The target is a tetratricopeptide repeat protein from Xanthomonadaceae.

Target sequence: MTYFRPVFVVLGLLLATTASAQRMPTVAEFYFDDDARVAAPIVAIAGEGDEVHGRLLQLIERNARNADQARAQLARALMRSGREETGRAMYTQLLDALPARAPMRSSVHWNYGWDLYRAGKPDDALAQWVLATEGRLLKPSWVPPTLALGLWRADRRDEAVQWYAAAVRTEPQAWNDPARFPQLLPDWTDAERATLTEVFTAWRANPPTWP

Starting minibinder: GLSPLEKAFLEKFKEIAQRVIDIRDMPPEDVDKEEVREIKAEFEDHVADVERKSPRLFRVMEQHFEEVMDALNELLQ

Folding the sequences together gives this model.
Amino acid sequence: MTYFRPVFVVLGLLLATTASAQRMPTVAEFYFDDDARVAAPIVAIAGEGDEVHGRLLQLIERNARNADQARAQLARALMRSGREETGRAMYTQLLDALPARAPMRSSVHWNYGWDLYRAGKPDDALAQWVLATEGRLLKPSWVPPTLALGLWRADRRDEAVQWYAAAVRTEPQAWNDPARFPQLLPDWTDAERATLTEVFTAWRANPPTWP
Amino acid sequence: GLSPLEKAFLEKFKEIAQRVIDIRDMPPEDVDKEEVREIKAEFEDHVADVERKSPRLFRVMEQHFEEVMDALNELLQ
């Protein structure tokens, strides 16, 4: 379908209106791509702690081959230690420096989204998670439960249920039982899995129509 | 759930979509448009096969099919 006629582009588009909440993409019917490479933590050096942070800084300073991975890993450490402003700046600087088509961009957006979520910023996390998945032809299976989590935390509960339903449509035997969450979501915290159980309960009580 | 036939249709869709993704990631000067036309014909046959054998799956997959077809057409421009 081609849209040659921008008949309705008048004032609404010119104002570049921004909603205070992240607009979500249309929920696709299935999310069956299990390739989790984008969703994996970005790691330049194994481990955590001050010694690792010092080594990450050295990689960055030397502009080592994995300096971009080191920037992402250090930004995550800063976000997790409560240095949110510094961690955000490092993520932003990394994204500004990466080439527009760099394969790493999606992974950086995804990891940044998680760090924002865990810092108590679910609206900001949703914006990054949407950017991480924008334009993908294969819909990743790790997207619906994550967006459902963020939407629920942002008090967008009806939307969270719609996204959770996509996981159920794709793999009903897995997502129709919260007892499976520790196995399906081993890297999530107990609190995050408990939050998703709340989404499950709401979905179970009022499941969206499916054709 | 999906029937074994419907699962096979989804696996074929994933295989074709991955080939389109791989071509989209190439420098434009390396794109072989004859290969793109062949993939497009294969995909059209697949979509027609899905519509014929599982109208329910066809209906729910329409958006997925449209996105891949749009990507193929863009590569042929």

All structures here are predicted, and every binding outcome is computed from them rather than measured.

## Round 1: D25E/M61I

Q: The binder's D25 hydrogen-bonds through its backbone to target R101, and its M61 rests on target F30 and F32. What does D25E/M61I do?

A: Predicted binding is reduced, so the starting design remains the current lead. E25 has no stable contact, and I61 loses target F32, although binder V60 gains target W210. Isoleucine may lack methionine's reach.

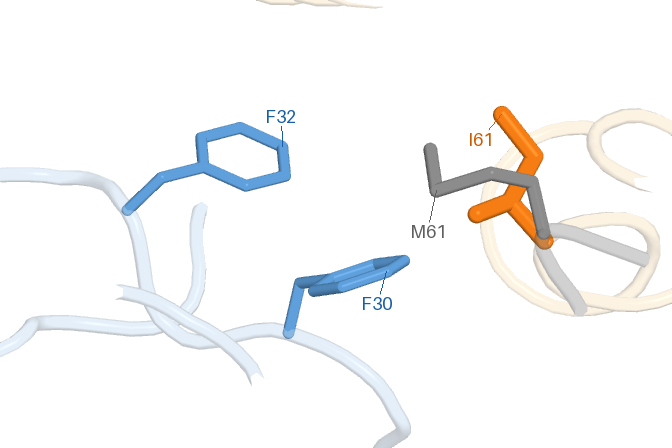
M61I beside target F30 and F32, with the old side chain gray, the new one orange and target residues blue. The close-ups each come from a single predicted structure, whose polar contacts are dashed; the discussion ignores those that don't recur across predictions.

## Round 2: V20I/H64Y

Q: Binder V20 touches target L137, and binder H64 touches target K139. How does V20I/H64Y fare?

A: It ranks lower. I20 keeps its partner, while Y64 adds contact with target A28 and hydrogen bonds to the backbone of target E29 and F30. These contacts do not explain the drop.

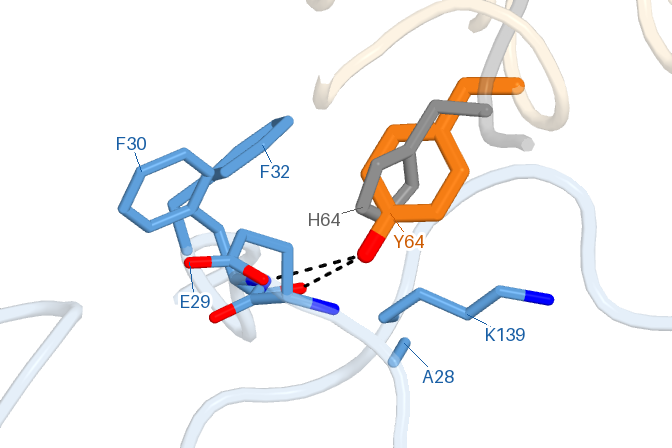
H64Y with target A28, E29, F30, F32 and K139.

## Round 3: R24L/R59W/M61I

Q: Binder R24 lies against target L137, binder R59 grazes target P211, and binder M61 meets target F30 and F32. What about R24L/R59W/M61I?

A: The calculation strongly disfavors it. The binder cannot be placed reliably, so no mutation can be singled out.

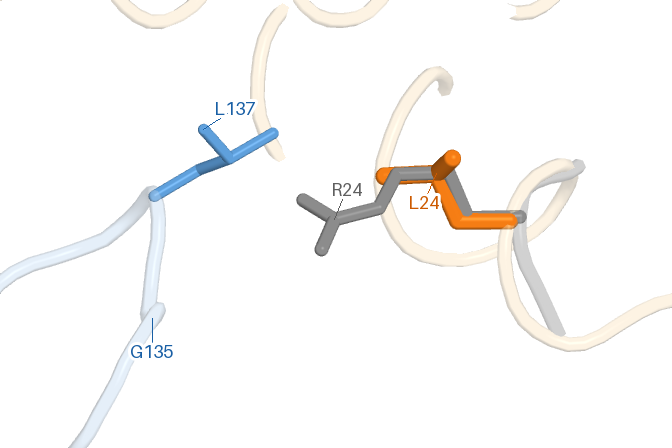
R24L, overlaid on the current lead's pose, near target G135 and L137.

## Round 4: R24T/D25H/E67I

Q: R24T/D25H/E67I changes the binder residues touching target L137, bonding to target R101 and forming a salt bridge with target K139, respectively. What happens?

A: Predicted binding is greatly reduced, and the pose is uncertain. Isoleucine cannot form a salt bridge, which may be part of the cost.

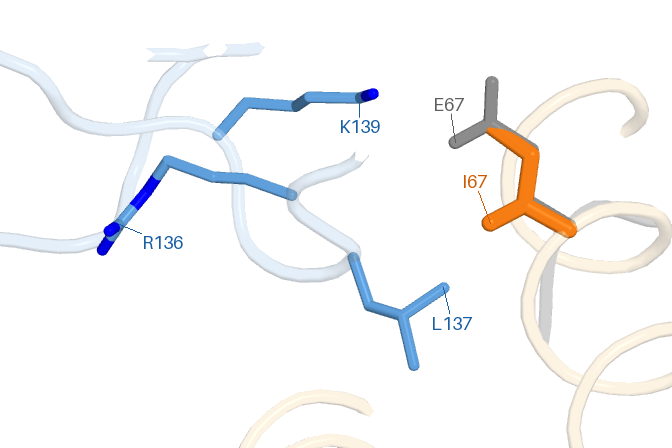
E67I, overlaid on the current lead's pose, near target R136, L137 and K139.

## Round 5: K14Q/D25Y

Q: Binder K14 touches target F32 and L138 and hydrogen-bonds to the F32 backbone, while binder D25 bonds to target R101. How does K14Q/D25Y compare?

A: It ranks far lower, with no dependable binding geometry. Both mutations remove a charge, but their effects cannot be separated.

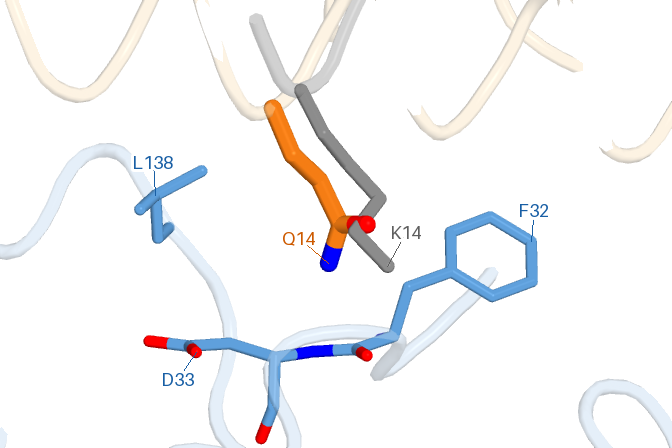
K14Q with target F32, D33 and L138.

## Round 6: F13M/D25N

Q: Binder F13 leans on target F32, and binder D25 has its backbone bond to target R101. What comes of F13M/D25N?

A: The pair is predicted to be very harmful. Although these are chemically modest swaps, the binder's placement becomes unreliable, leaving the cause open.

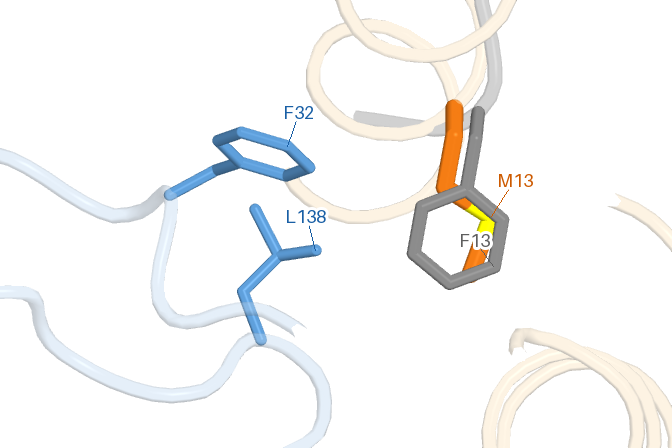
F13M with target F32 and L138.

## Round 7: F13Q/V60I

Q: Binder F13 contacts target F32, and binder V60 contacts target E29, F30 and P211. Where does F13Q/V60I land?

A: It ranks lower than the current lead. Q13 still reaches target F32, and I60 loses only target P211. A polar amide may be a poorer neighbor for the target's aromatic ring.

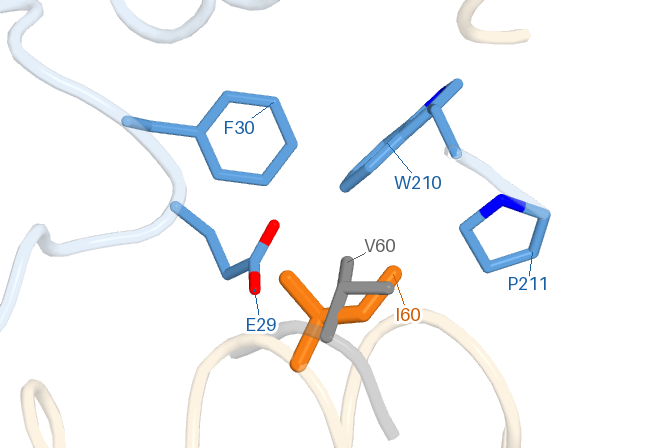
V60I with target E29, F30, W210 and P211.

## Round 8: K14N/V20R/H64S

Q: Binder K14 meets target F32 and L138, while binder V20 and H64 meet target L137 and K139, respectively. What does K14N/V20R/H64S do?

A: It is predicted to be highly deleterious, and no trustworthy pose emerges. Shortening two side chains while putting a charge beside a leucine could plausibly disrupt packing.

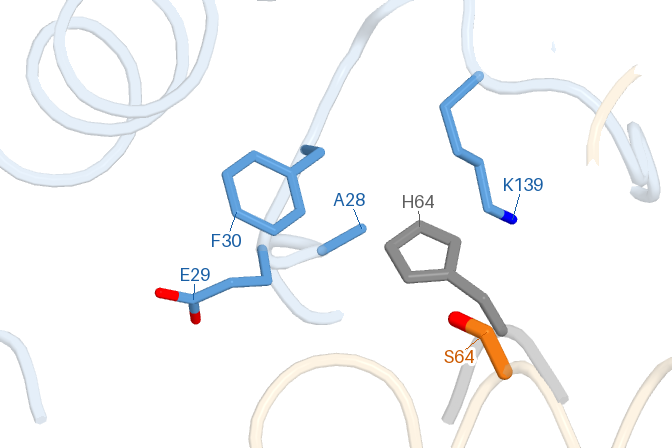
H64S, overlaid on the current lead's pose, near target A28, E29, F30 and K139.

## Round 9: K14I/Q18R

Q: Binder K14 and Q18 both touch target L138, and K14 also contacts target F32 and bonds to its backbone. How does K14I/Q18R fare?

A: Predicted binding is improved, making this the current lead. I14 keeps the packing without the hydrogen bond. R18 stays against target L138 and adds a salt bridge to target D33, a likely source of the gain. Binder H64 also gains hydrogen bonds to the backbone of target E29 and F30.

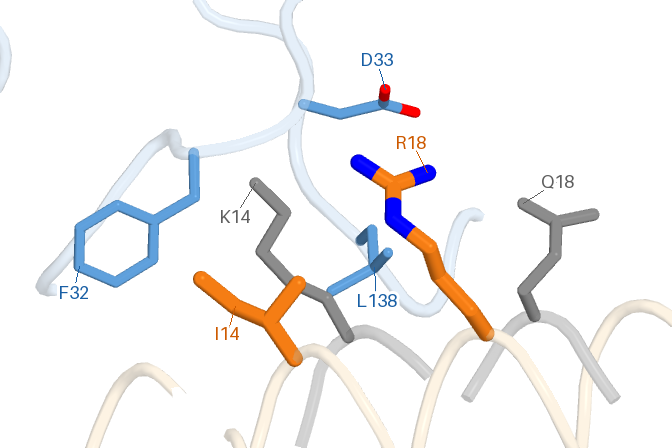
K14I/Q18R with target F32, D33 and L138.

## Round 10: I21D/V60L

Q: Binder I21 sits against target L137 and L138, and binder V60 now touches target E29, W210 and P211. What about I21D/V60L?

A: The calculation favors it, and both mutations are carried forward. D21 hydrogen-bonds to the backbone of target L137 and L138, and both it and binder D25 form salt bridges with target R136. L60 trades target P211 for F30. Aspartate probably suits this loop because even hydrophobic residues offer backbone NH groups to a carboxylate.

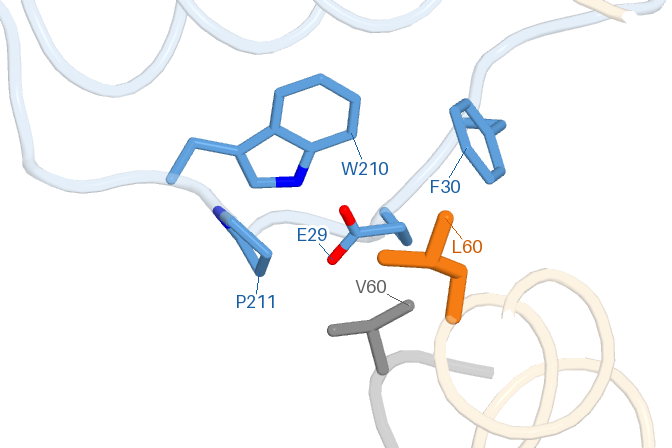
V60L with target E29, F30, W210 and P211.

## Round 11: D21H/L60F

Q: Binder D21 engages target R136, L137 and L138, while binder L60 touches target E29, F30 and W210. What follows from D21H/L60F?

A: Predicted binding is sharply reduced. F60 adds target P211, but H21 only brushes target L137. The salt bridges to target R136 disappear, and binder I14 loses target L138. Losing the carboxylate is the likelier cause.

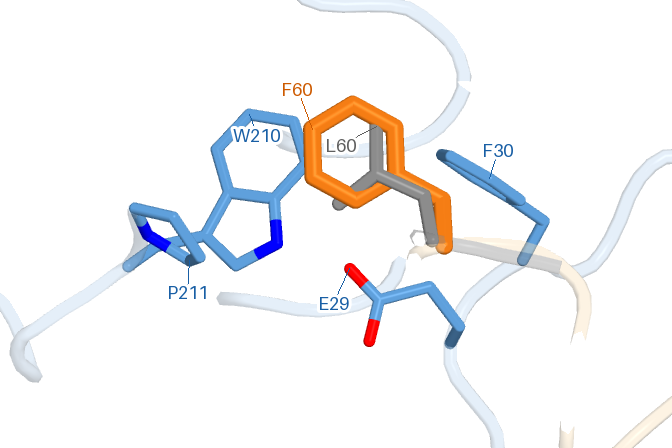
L60F with target E29, F30, W210 and P211.

## Round 12: A17V/R18K/D21L

Q: Binder A17 touches target L138, binder R18 pairs with target D33 and D35, and binder D21 bonds to the target's R136–L138 stretch. How does A17V/R18K/D21L compare?

A: It ranks far lower. V17 and L21 contact both target leucines, but the polar bonds at binder positions 18 and 21 vanish. Binder V20 loses target L137, and binder R24 loses its bonds to target R101 and G135. Hydrophobic contact apparently cannot replace this network.

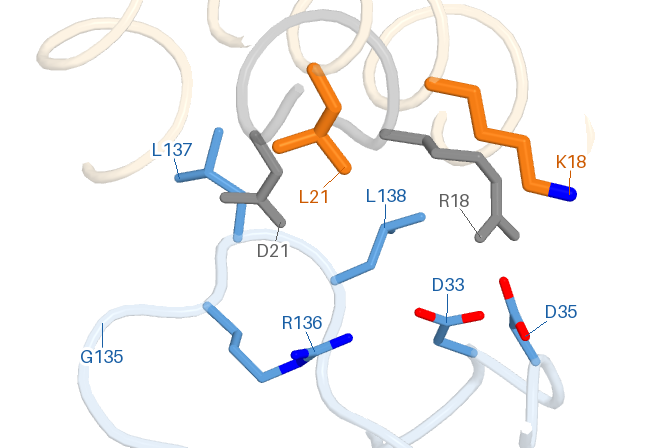
R18K/D21L with target D33, D35, G135, R136, L137 and L138.

## Round 13: R18H/D25T

Q: Binder R18 forms salt bridges with target D33 and D35, as binder D25 does with target R136. What does R18H/D25T do?

A: It is strongly disfavored by the calculation. H18 keeps only target L138, T25 has no lasting partner, and binder D21 also loses target R136. The missing charge pairs probably account for the drop.

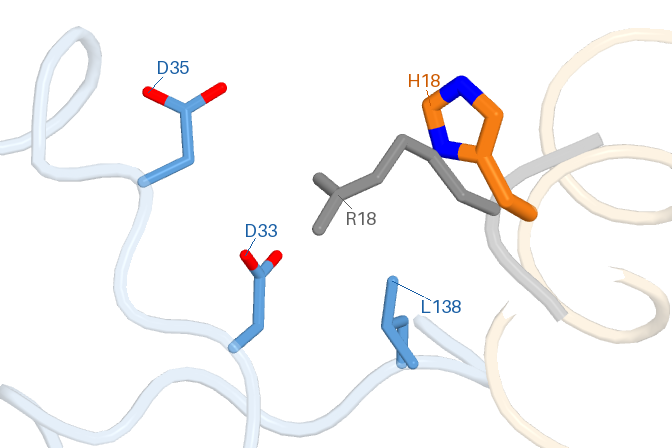
R18H with target D33, D35 and L138.

## Round 14: I14K/L60A

Q: Binder I14 touches target F32 and L138, and binder L60 touches target E29, F30 and W210. How does I14K/L60A fare?

A: It is predicted to be beneficial and becomes the current lead. The restored K14 keeps both partners, A60 retains only target F30, and binder A17 gains target L137. The contacts offer no clear reason, though position 60 seems not to need bulk.

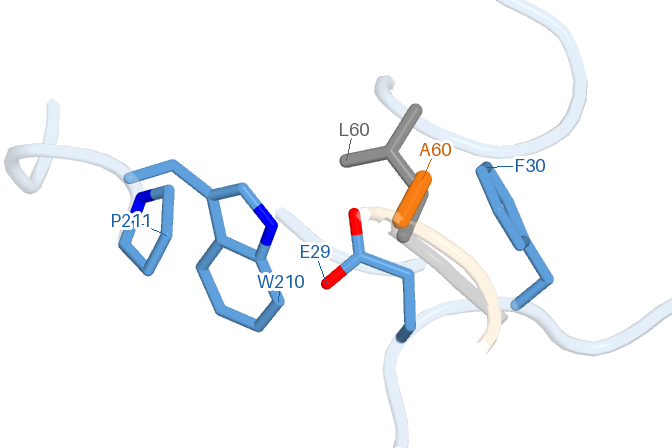
L60A with target E29, F30, W210 and P211.

## Round 15: R18F/M26R/E67D

Q: Binder R18 and E67 form salt bridges with target D33 and K139, respectively, and binder M26 bonds through its backbone to target R101. What about R18F/M26R/E67D?

A: The calculation disfavors it. R26 keeps the backbone bond and binder A60 gains target W210, but both salt bridges are lost. F18 cannot pair with an acid, and D67 is probably too short.

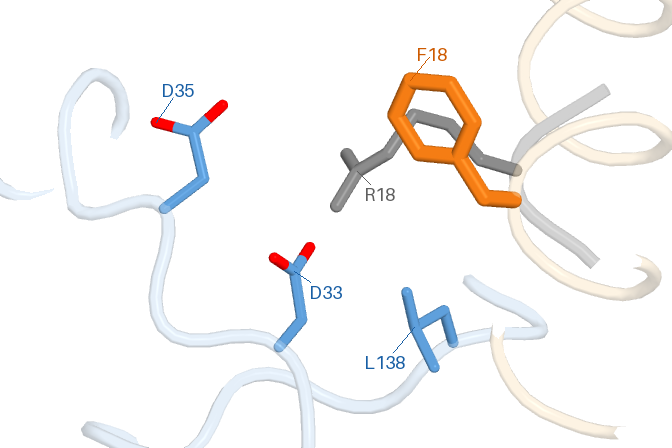
R18F with target D33, D35 and L138.

## Round 16: F13V/D21E

Q: Binder F13 now just grazes target L138, while binder D21 touches target R136 and bonds to the backbone of target L137 and L138. What comes of F13V/D21E?

A: Predicted binding is much reduced. V13 has no consistent contact, yet E21 preserves the backbone bonds. Binder H64 moves its hydrogen bond from target F30 to L137, hinting that the longer acid or the lost ring shifts the binder.

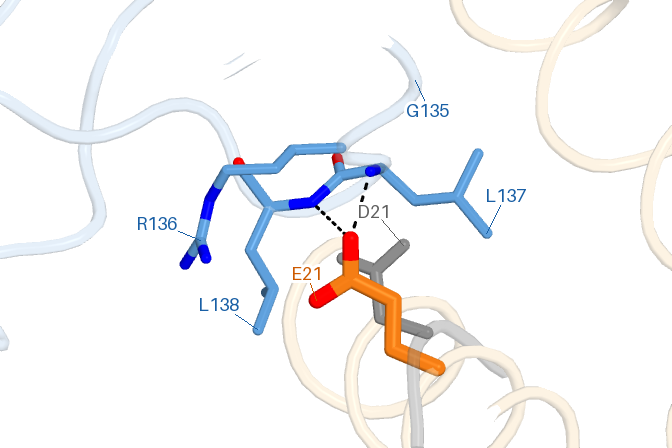
D21E with target G135, R136, L137 and L138.

## Round 17: L2F/V20T/R24K

Q: Binder L2 has no regular partner. Binder V20 and R24 touch target L137, and R24 also bonds to target R101 and G135. Where does L2F/V20T/R24K land?

A: It ranks higher and becomes the current lead. T20 and K24 preserve the earlier contacts, while F2 reaches target F30 and F32. That aromatic packing is the likeliest explanation, though it is never tested alone.

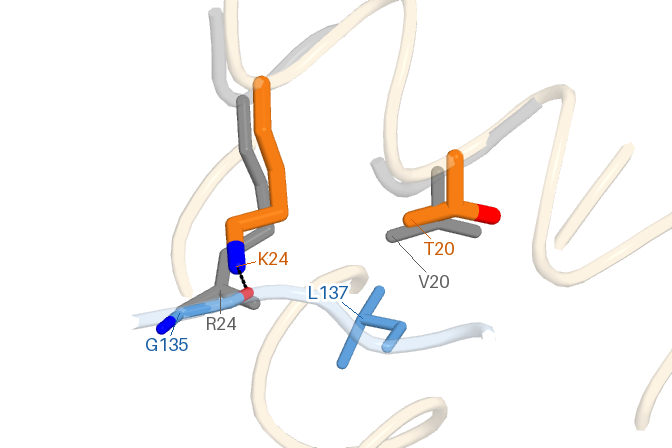
V20T/R24K with target G135 and L137.

## What this target wants

The best design overall comes from round 17 and carries L2F/Q18R/V20T/I21D/R24K/V60A. It ranks far higher than the start, with a confidently predicted interface.

Final minibinder: GFSPLEKAFLEKFKEIARRTDDIKDMPPEDVDKEEVREIKAEFEDHVADVERKSPRLFRAMEQHFEEVMDALNELLQ

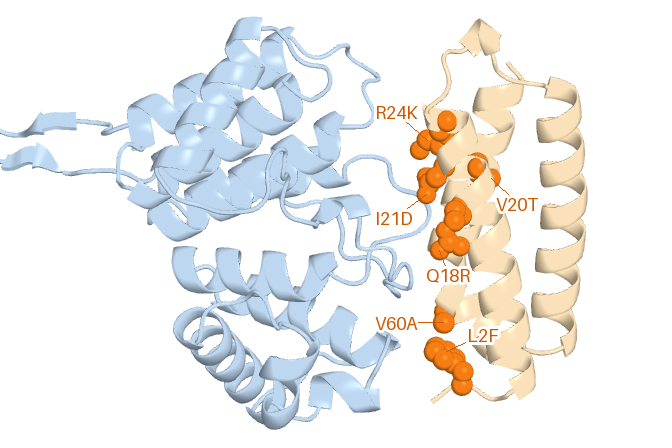
The final complex, with the target pale blue, the binder pale orange and side chains that differ from the start as orange spheres.

Mutations always came in groups, so single-position preferences are inferences. The predictions favor covering two hydrophobic patches. Target F30 and F32 take aromatic or aliphatic packing from binder F2, L10, K14, A60, M61 and H64, with H64 also bonding to the F30 backbone. Target L137 and L138 sit against binder A17, T20, V68 and A71 and the carbon chains of binder K14, R18 and K24.

Around these patches, the predictions favor well-placed polar groups: aspartate at binder position 21 for target R136 and the L137–L138 backbone, arginine at 18 for target D33, and glutamate at 67 for target K139. Binder K24 bonds to the backbone of target G135, and the backbones of binder K24 and M26 bond to target R101.

The predictions argue against replacing D21, R18 or E67, even with the same charge, and every variant that changes binder F13, D25, M61 or H64 also ranks lower. Adding bulk merely to touch more of the target brings no dependable predicted gain.